Biochemist: The target is heat shock protein HslJ from Hasllibacter halocynthiae, possibly just one domain of it: MRYLTLAVSMALAGCAATSEGETSLVGLWTVTEIGGAAPAGEEPAELGFAEDGALSGSTGCNRVLGTWVAEGGTLNIEQPGTTMRLCAPAAMEQERRFLDIVATVETWGVEDGVLVIAGPEGTIRAVR

The starting binder is a nanobody, numbered sequentially along its chain like the target: QVQLVESGGGLVQAGGSLRLSCAASGRSISDMSAGWFRQAPGKEREFVAVVDWLDDSTDYAHSVKGRFTISRDNAKNTVYLQMNSLKPEDTAVYYCAVRERLGPIRFEIYWGQGTQVTVSS

Computed backbone of the complex, before any changes:
Amino acid sequence: MRYLTLAVSMALAGCAATSEGETSLVGLWTVTEIGGAAPAGEEPAELGFAEDGALSGSTGCNRVLGTWVAEGGTLNIEQPGTTMRLCAPAAMEQERRFLDIVATVETWGVEDGVLVIAGPEGTIRAVR
Amino acid sequence: QVQLVESGGGLVQAGGSLRLSCAASGRSISDMSAGWFRQAPGKEREFVAVVDWLDDSTDYAHSVKGRFTISRDNAKNTVYLQMNSLKPEDTAVYYCAVRERLGPIRFEIYWGQGTQVTVSS
Repeated sequence: MRYLTLAVSMALAGCAATSEGETSLVGLWTVTEIGGAAPAGEEPAELGFAEDGALSGSTGCNRVLGTWVAEGGTLNIEQPGTTMRLCAPAAMEQERRFLDIVATVETWGVEDGVLVIAGPEGTIRAVR
Repeated sequence: QVQLVESGGGLVQAGGSLRLSCAASGRSISDMSAGWFRQAPGKEREFVAVVDWLDDSTDYAHSVKGRFTISRDNAKNTVYLQMNSLKPEDTAVYYCAVRERLGPIRFEIYWGQGTQVTVSS
């Protein structure tokens, strides 16, 4: 009698990657450029990436909430939502660009202390 | 769809008062933030006042704070701007706007056609 033994190979699943040392995404970033334009209005635009995966921020008009996941150089922002006040027209136009970029973001990186997030709708640059 | 019609504009002497009305139709605006904007000749449209959808909190442009009051009457589907202590620099076309939420990050903004306010010195 011959017994056929099936060896079960366990594939190692990688954990979700976090950002590396000085290139960490975590923290509060002050936005300096949205889709090629400097921020408008009197209120700063911001992005905050918490270690627990919480996203916070401001479009310069409304507050932003959501969650984020990063793996290597990839970034995904999930379930973004905002408050709904009316603001100056320039700030609301900026908000539309900001949210389009954030909702479709694909990549992130830090060069010379500048955070760059990018996707098909454009790029946001920020500093901390 | 929401349609907005402003009224109550006109000619007034400096120091005078006007009350603008913005009548909404097509749908209730009670769950929308509402605001007033203005555009003087040769200038960009600027923010004047807003009333928040959720808690009815208000905010004003610095140049009008203390002189203008935004309010609304949801039963009449109408937004108001009380303008007191008017100055020649308040001369502009005044626009009503409302902001409707369509999704977590999606909105629609509806604009009125505007009403002229002229403040003579």

Where does it sit?

Structural biologist: Every structure and outcome here comes from computation, with no assay behind it. The nanobody covers a target loop running from P80 to C87 and the helical residues nearby, including P89, M92, E95 and L99. Binder W53, R99, R101 and F107 gather around target M84, while binder V50 and R99 meet target L86. Binder R99 and D59 form salt bridges with target E95 and R85, respectively. Each step is compared with the parent, meaning the best design so far.

Biochemist: What happens to binding in the D59N+I105S variant?

Structural biologist: It is predicted to fall sharply, and no reliable pose emerges. In the parent, binder D59 in CDR2 pairs with target R85, and I105 in CDR3 lies against target P80, G81 and L99. Asparagine removes the charge, and serine replaces a hydrophobic side chain with a small polar one. Either could cost something, and this step cannot separate them. The starting design remains the parent.

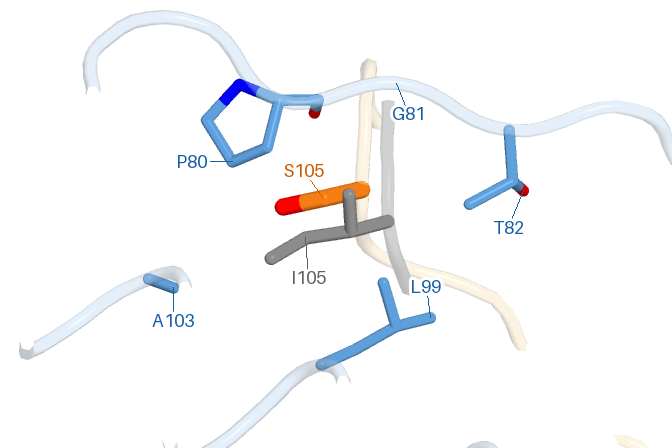
I105S near target P80, G81, T82, L99 and A103, with the old side chain in gray, the new one in orange and target residues in blue. Only one of the repeated predictions is pictured each time, with dashes for its possible hydrogen bonds; the discussion ignores those that don't recur across predictions.

Biochemist: Say whether P104I hurts or helps.

Structural biologist: It hurts predicted binding badly, leaving no trustworthy pose. Binder P104, in CDR3, makes a backbone-to-backbone hydrogen bond with target T82. Isoleucine has the same carbonyl to offer, so I suspect that what goes missing is the proline ring, which restricts the backbone and may hold the loop in shape. Proline stays.

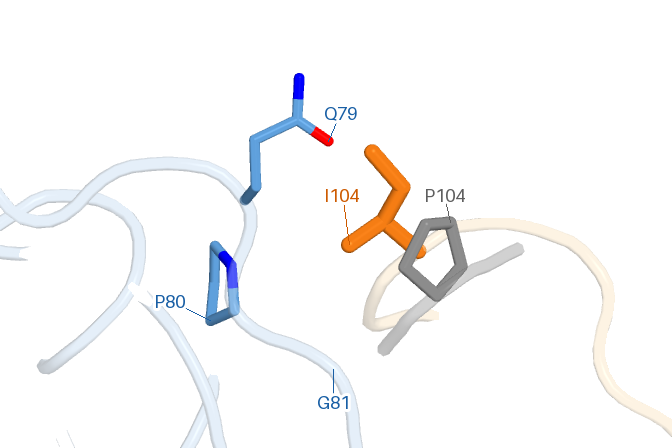
P104I beside target Q79, P80 and G81.

Biochemist: Is G35Y+V50W predicted to strengthen or weaken binding?

Structural biologist: To weaken it greatly, and the complex cannot be placed with confidence. Binder G35 in CDR1 only grazes target L86, while V50 in CDR2 rests against it. Two large aromatics probably crowd the space that leucine occupies, though I cannot blame either alone. Neither is kept.

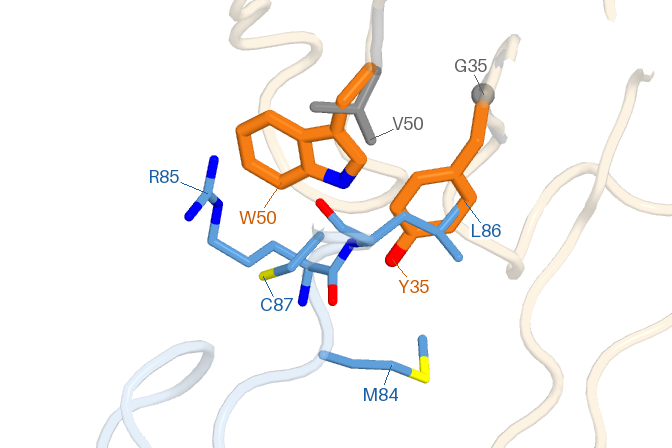
G35Y+V50W laid onto the parent's pose, with target M84, R85, L86 and C87.

Biochemist: What happens to binding with P104Y?

Structural biologist: The prediction is a steep drop. Tyrosine finds a contact with target Q79, but the backbone hydrogen bond to T82 is gone. As with isoleucine, the loop may lose the geometry proline gives it, and the new contact does not appear to compensate. The parent is unchanged.

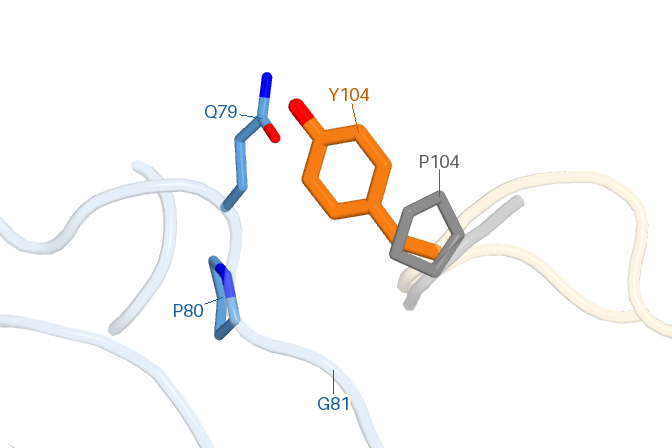
P104Y with target Q79, P80 and G81.

Biochemist: Does D59Y hurt or help?

Structural biologist: Neither; predicted binding stays about the same. The salt bridge to target R85 disappears, and tyrosine only brushes that arginine. This suggests the charge pair contributes little, as is common where water competes for the charges. It also turns suspicion toward I105S in the first step, without proving it, since asparagine is not tyrosine. D59 is retained.

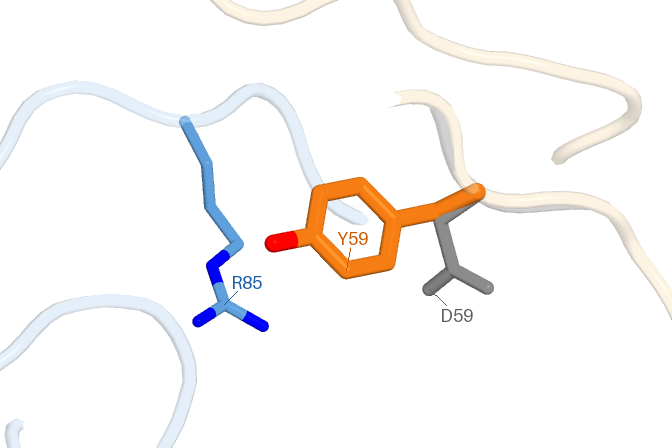
D59Y next to target R85.

Biochemist: Is I109V expected to strengthen or weaken binding?

Structural biologist: To strengthen it. This CDR3 position touches target M92 with either side chain, and binder W111, in the framework, now reaches target P89. Valine keeps the branched, hydrophobic character with one carbon fewer, which may let this edge of the nanobody settle closer to the helical residues. The I109V variant becomes the parent.

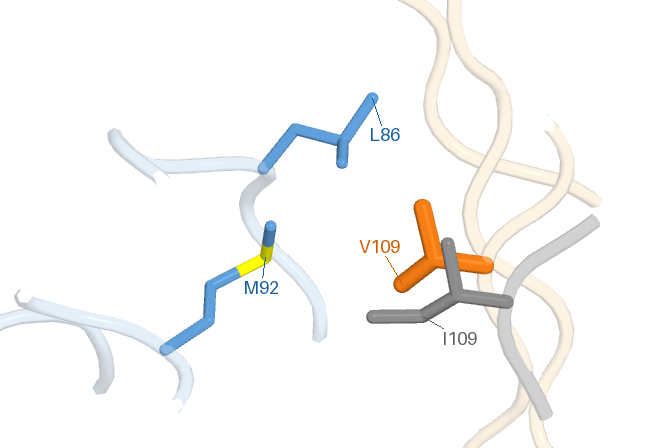
I109V with target L86 and M92.

Biochemist: What happens to binding when F107L is added?

Structural biologist: In the prediction it stays put. Leucine lies against target M84 as phenylalanine does, and nearby binder I105 picks up a contact with target G81. An aliphatic side chain seems able to stand in for the ring at this CDR3 position, but with no clear gain the parent keeps F107.

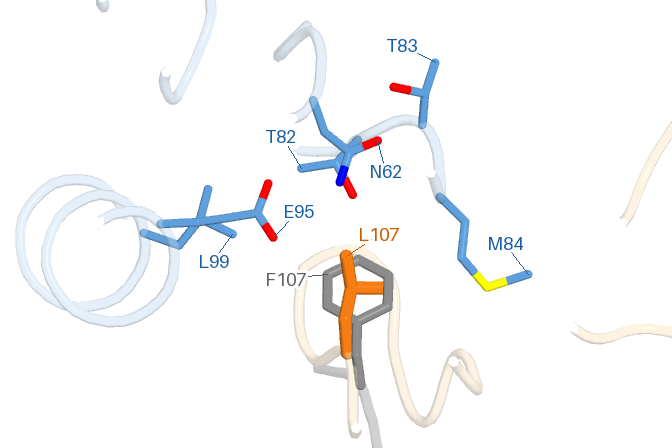
F107L among target N62, T82, T83, M84, E95 and L99.

Biochemist: Say whether G35D hurts or helps.

Structural biologist: It is predicted to hurt severely, with no dependable pose. Binder G35 sits at the fringe of target L86, and aspartate would put both bulk and a charge beside that hydrophobic side chain. Taken with the tyrosine-containing variant, this suggests that the space glycine leaves is useful. G35 stays.

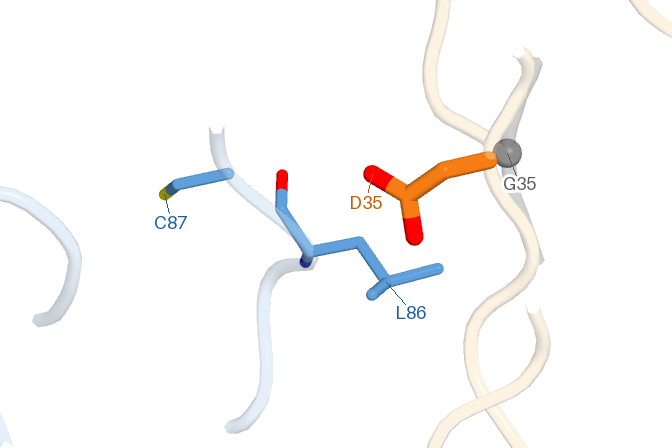
G35D laid onto the parent's pose, near target L86 and C87.

Biochemist: Is S33L predicted to strengthen or weaken binding?

Structural biologist: To weaken it a great deal; again the pose is too uncertain to read. Binder S33, in CDR1, hydrogen-bonds to the backbone of target M84. Leucine has no hydroxyl and needs more room, so it probably both loses that bond and pushes against the target loop. Hydrophobic neighbours do not automatically call for a hydrophobic side chain. Serine is kept.

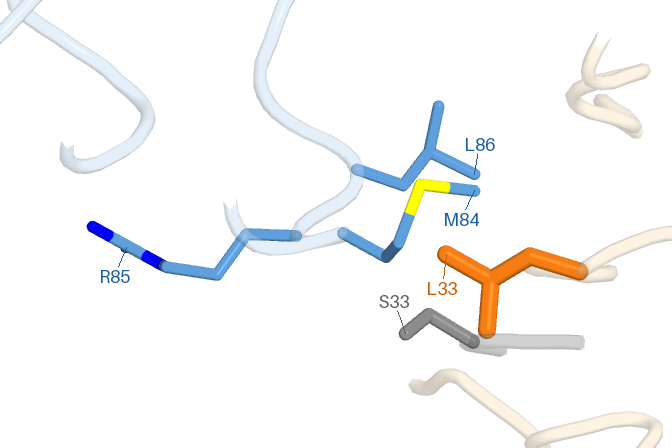
S33L with target M84, R85 and L86.

Biochemist: What happens to binding in the P104T variant?

Structural biologist: It is expected to go down, though less drastically than with isoleucine or tyrosine. Threonine hydrogen-bonds to the backbone of target P80, in place of proline's bond to T82. That may soften the loss, but aliphatic, aromatic and polar replacements all fall short, which fits a structural role for the ring. The parent keeps P104.

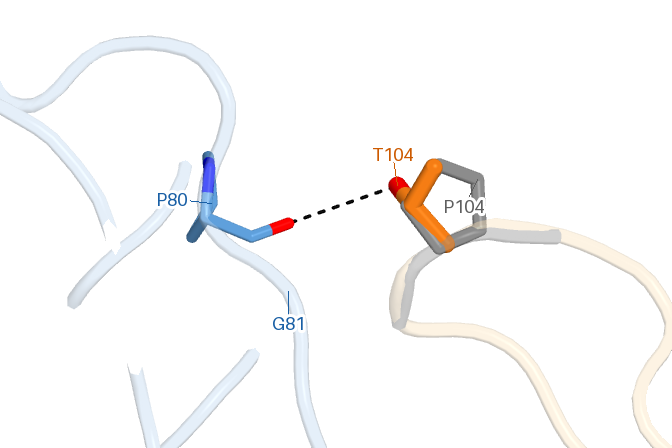
P104T beside target P80 and G81.

Biochemist: Does A34L+R99K hurt or help?

Structural biologist: It helps, by the prediction. Binder position 34, in CDR1, hardly meets target L86 as either alanine or leucine. In CDR3, K99 does what R99 does in the parent: it lies along target M84, L86 and M92, hydrogen-bonds to the R85 backbone and forms the salt bridge with E95. Elsewhere, binder I105 gains target G81 and binder F37 loses L86. These small shifts do not explain the gain, and neither mutation can take the credit alone. Both go into the new parent.

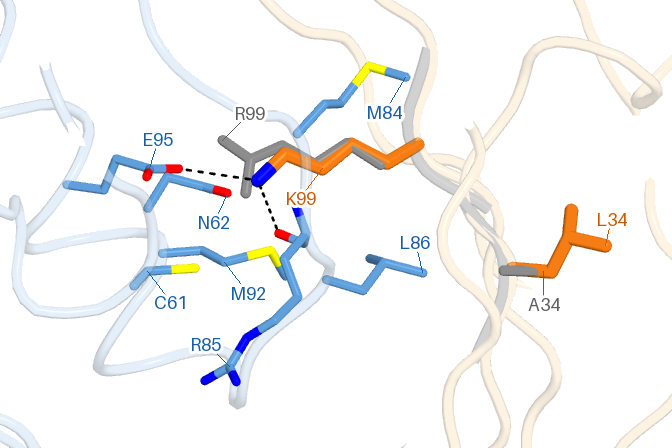
A34L+R99K with target C61, N62, M84, R85, L86, M92 and E95.

Biochemist: Is D52W expected to strengthen or weaken binding?

Structural biologist: To weaken it. Binder D52, in CDR2, makes only glancing contact with target M84 and R85. Tryptophan leans against R85, but binder A97 loses its contact with target L86. The large ring may gain its own contact at the price of shifting the fit around that leucine. D52 stays.

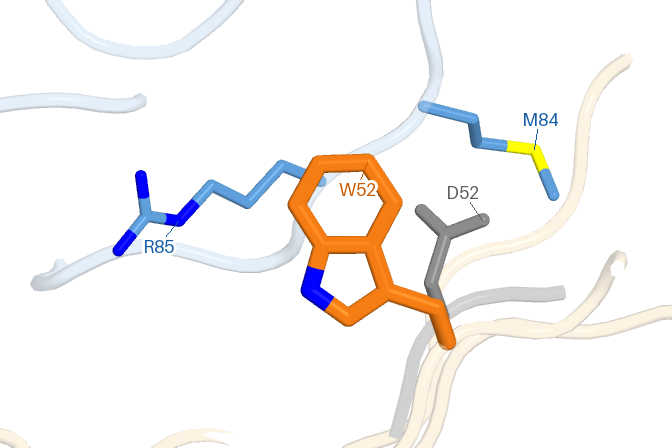
D52W near target M84 and R85.

Biochemist: What happens to binding with V109M?

Structural biologist: It is predicted to go down. Methionine touches target L86 and M92, just as valine does in this parent, but the surroundings loosen: binder F37 loses target C87, A97 loses L86, and K99 loses M92. A longer side chain may prop the surfaces apart, which agrees with valine outperforming isoleucine. V109 is retained.

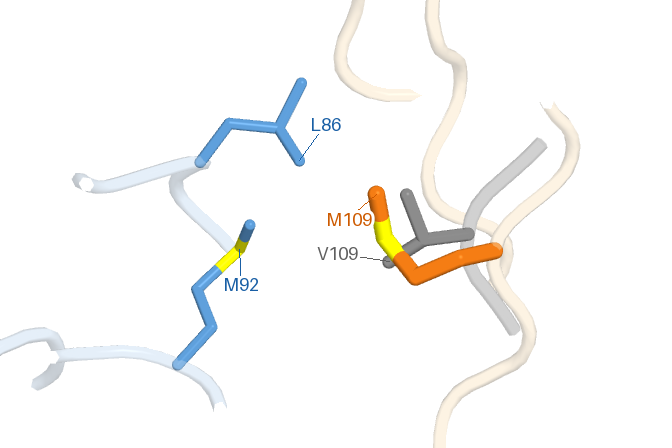
V109M with target L86 and M92.

Biochemist: Say whether F107L hurts or helps on the present parent.

Structural biologist: Here it helps predicted binding. Leucine keeps the contact with target M84 and adds L99. Binder R101 gains a hydrogen bond to target T82, and I105 reaches T82 and A103. In exchange, the salt bridge from binder D59 to target R85 goes, as do the contacts of A97 with L86 and K99 with M92. The smaller side chain may let CDR3 settle toward T82 and the helix. The same mutation is neutral before A34L+R99K, so its value appears to depend on the background. This variant becomes the parent.

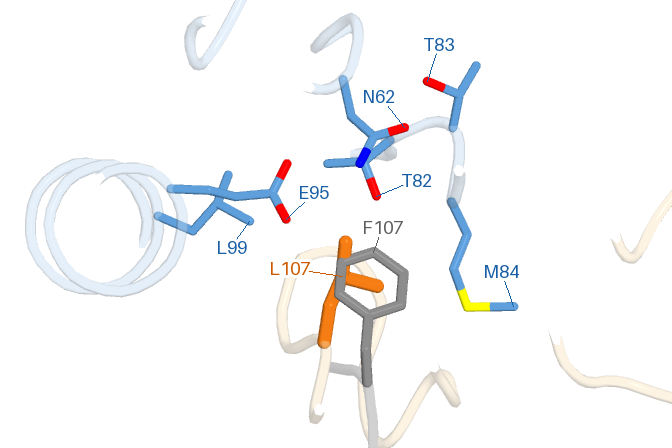
F107L among target N62, T82, T83, M84, E95 and L99.

Biochemist: Is D52R+K99H predicted to strengthen or weaken binding?

Structural biologist: To weaken it heavily, with no convincing pose. Histidine is shorter than lysine and mostly uncharged at neutral pH, so it would struggle to lie along target M84 and L86 while bonding to the R85 backbone and E95. Arginine at binder position 52 also brings a positive charge close to target R85. Both are plausible causes, and neither is isolated. The parent stands.

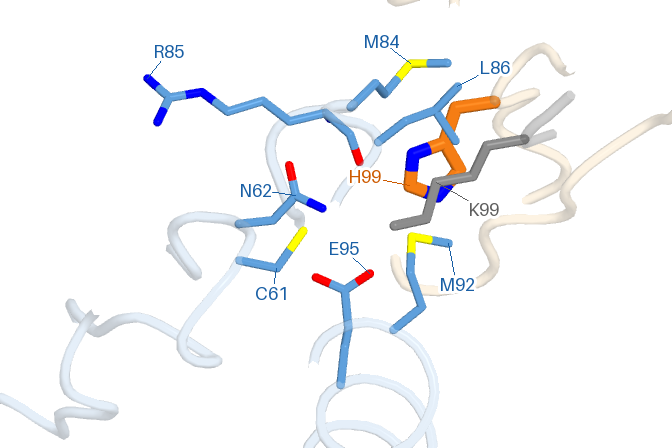
K99H with target C61, N62, M84, R85, L86, M92 and E95.

Biochemist: Which design comes out best overall?

Structural biologist: The one carrying A34L+R99K+F107L+I109V. Its interface is modelled with confidence, and its predicted binding is far better than the starting design's.

Its sequence is: QVQLVESGGGLVQAGGSLRLSCAASGRSISDMSLGWFRQAPGKEREFVAVVDWLDDSTDYAHSVKGRFTISRDNAKNTVYLQMNSLKPEDTAVYYCAVKERLGPIRLEVYWGQGTQVTVSS

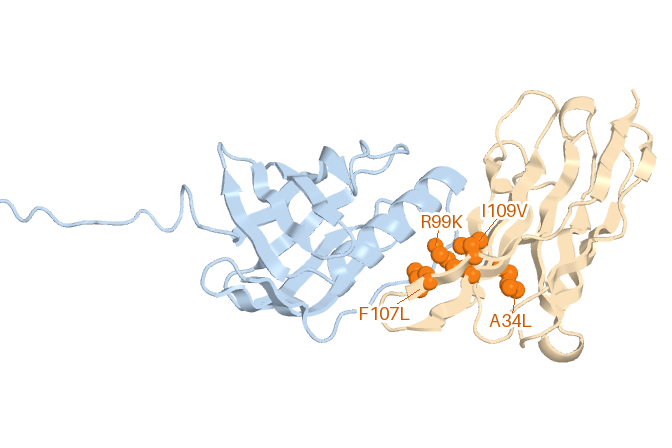
The final complex, with the target in pale blue, the binder in pale orange and the side chains that differ from the start as orange spheres.

Biochemist: So what does this target want from a binder?

Structural biologist: The predictions favor a close hydrophobic fit around target M84 and L86, held in register by hydrogen bonds to the loop's backbone. Binder W53 and L107 cover M84, V50 and V109 cover L86, and F37, R45 and W111 meet P89. Small, polar S33 bonds to the M84 backbone, and R101 bonds to T82. Position 99 suits a long, positive side chain that reaches the R85 backbone and E95, with lysine accompanying L34 in the best design. At the CDR3 tip, proline is favored at 104, and hydrophobic I105 spans the target's loop and helix. Modest aliphatic side chains do best nearby: valine at 109 and, in this background, leucine at 107.

The predictions argue against replacing P104, adding bulk or charge at G35, and putting larger hydrophobic residues at 33, 52 or 109. The combinations containing I105S, V50W or K99H also fare badly, though the blame there is unresolved. The salt bridge from binder D59 to target R85 looks dispensable, and a new contact seems worth little if it unsettles the fit around it.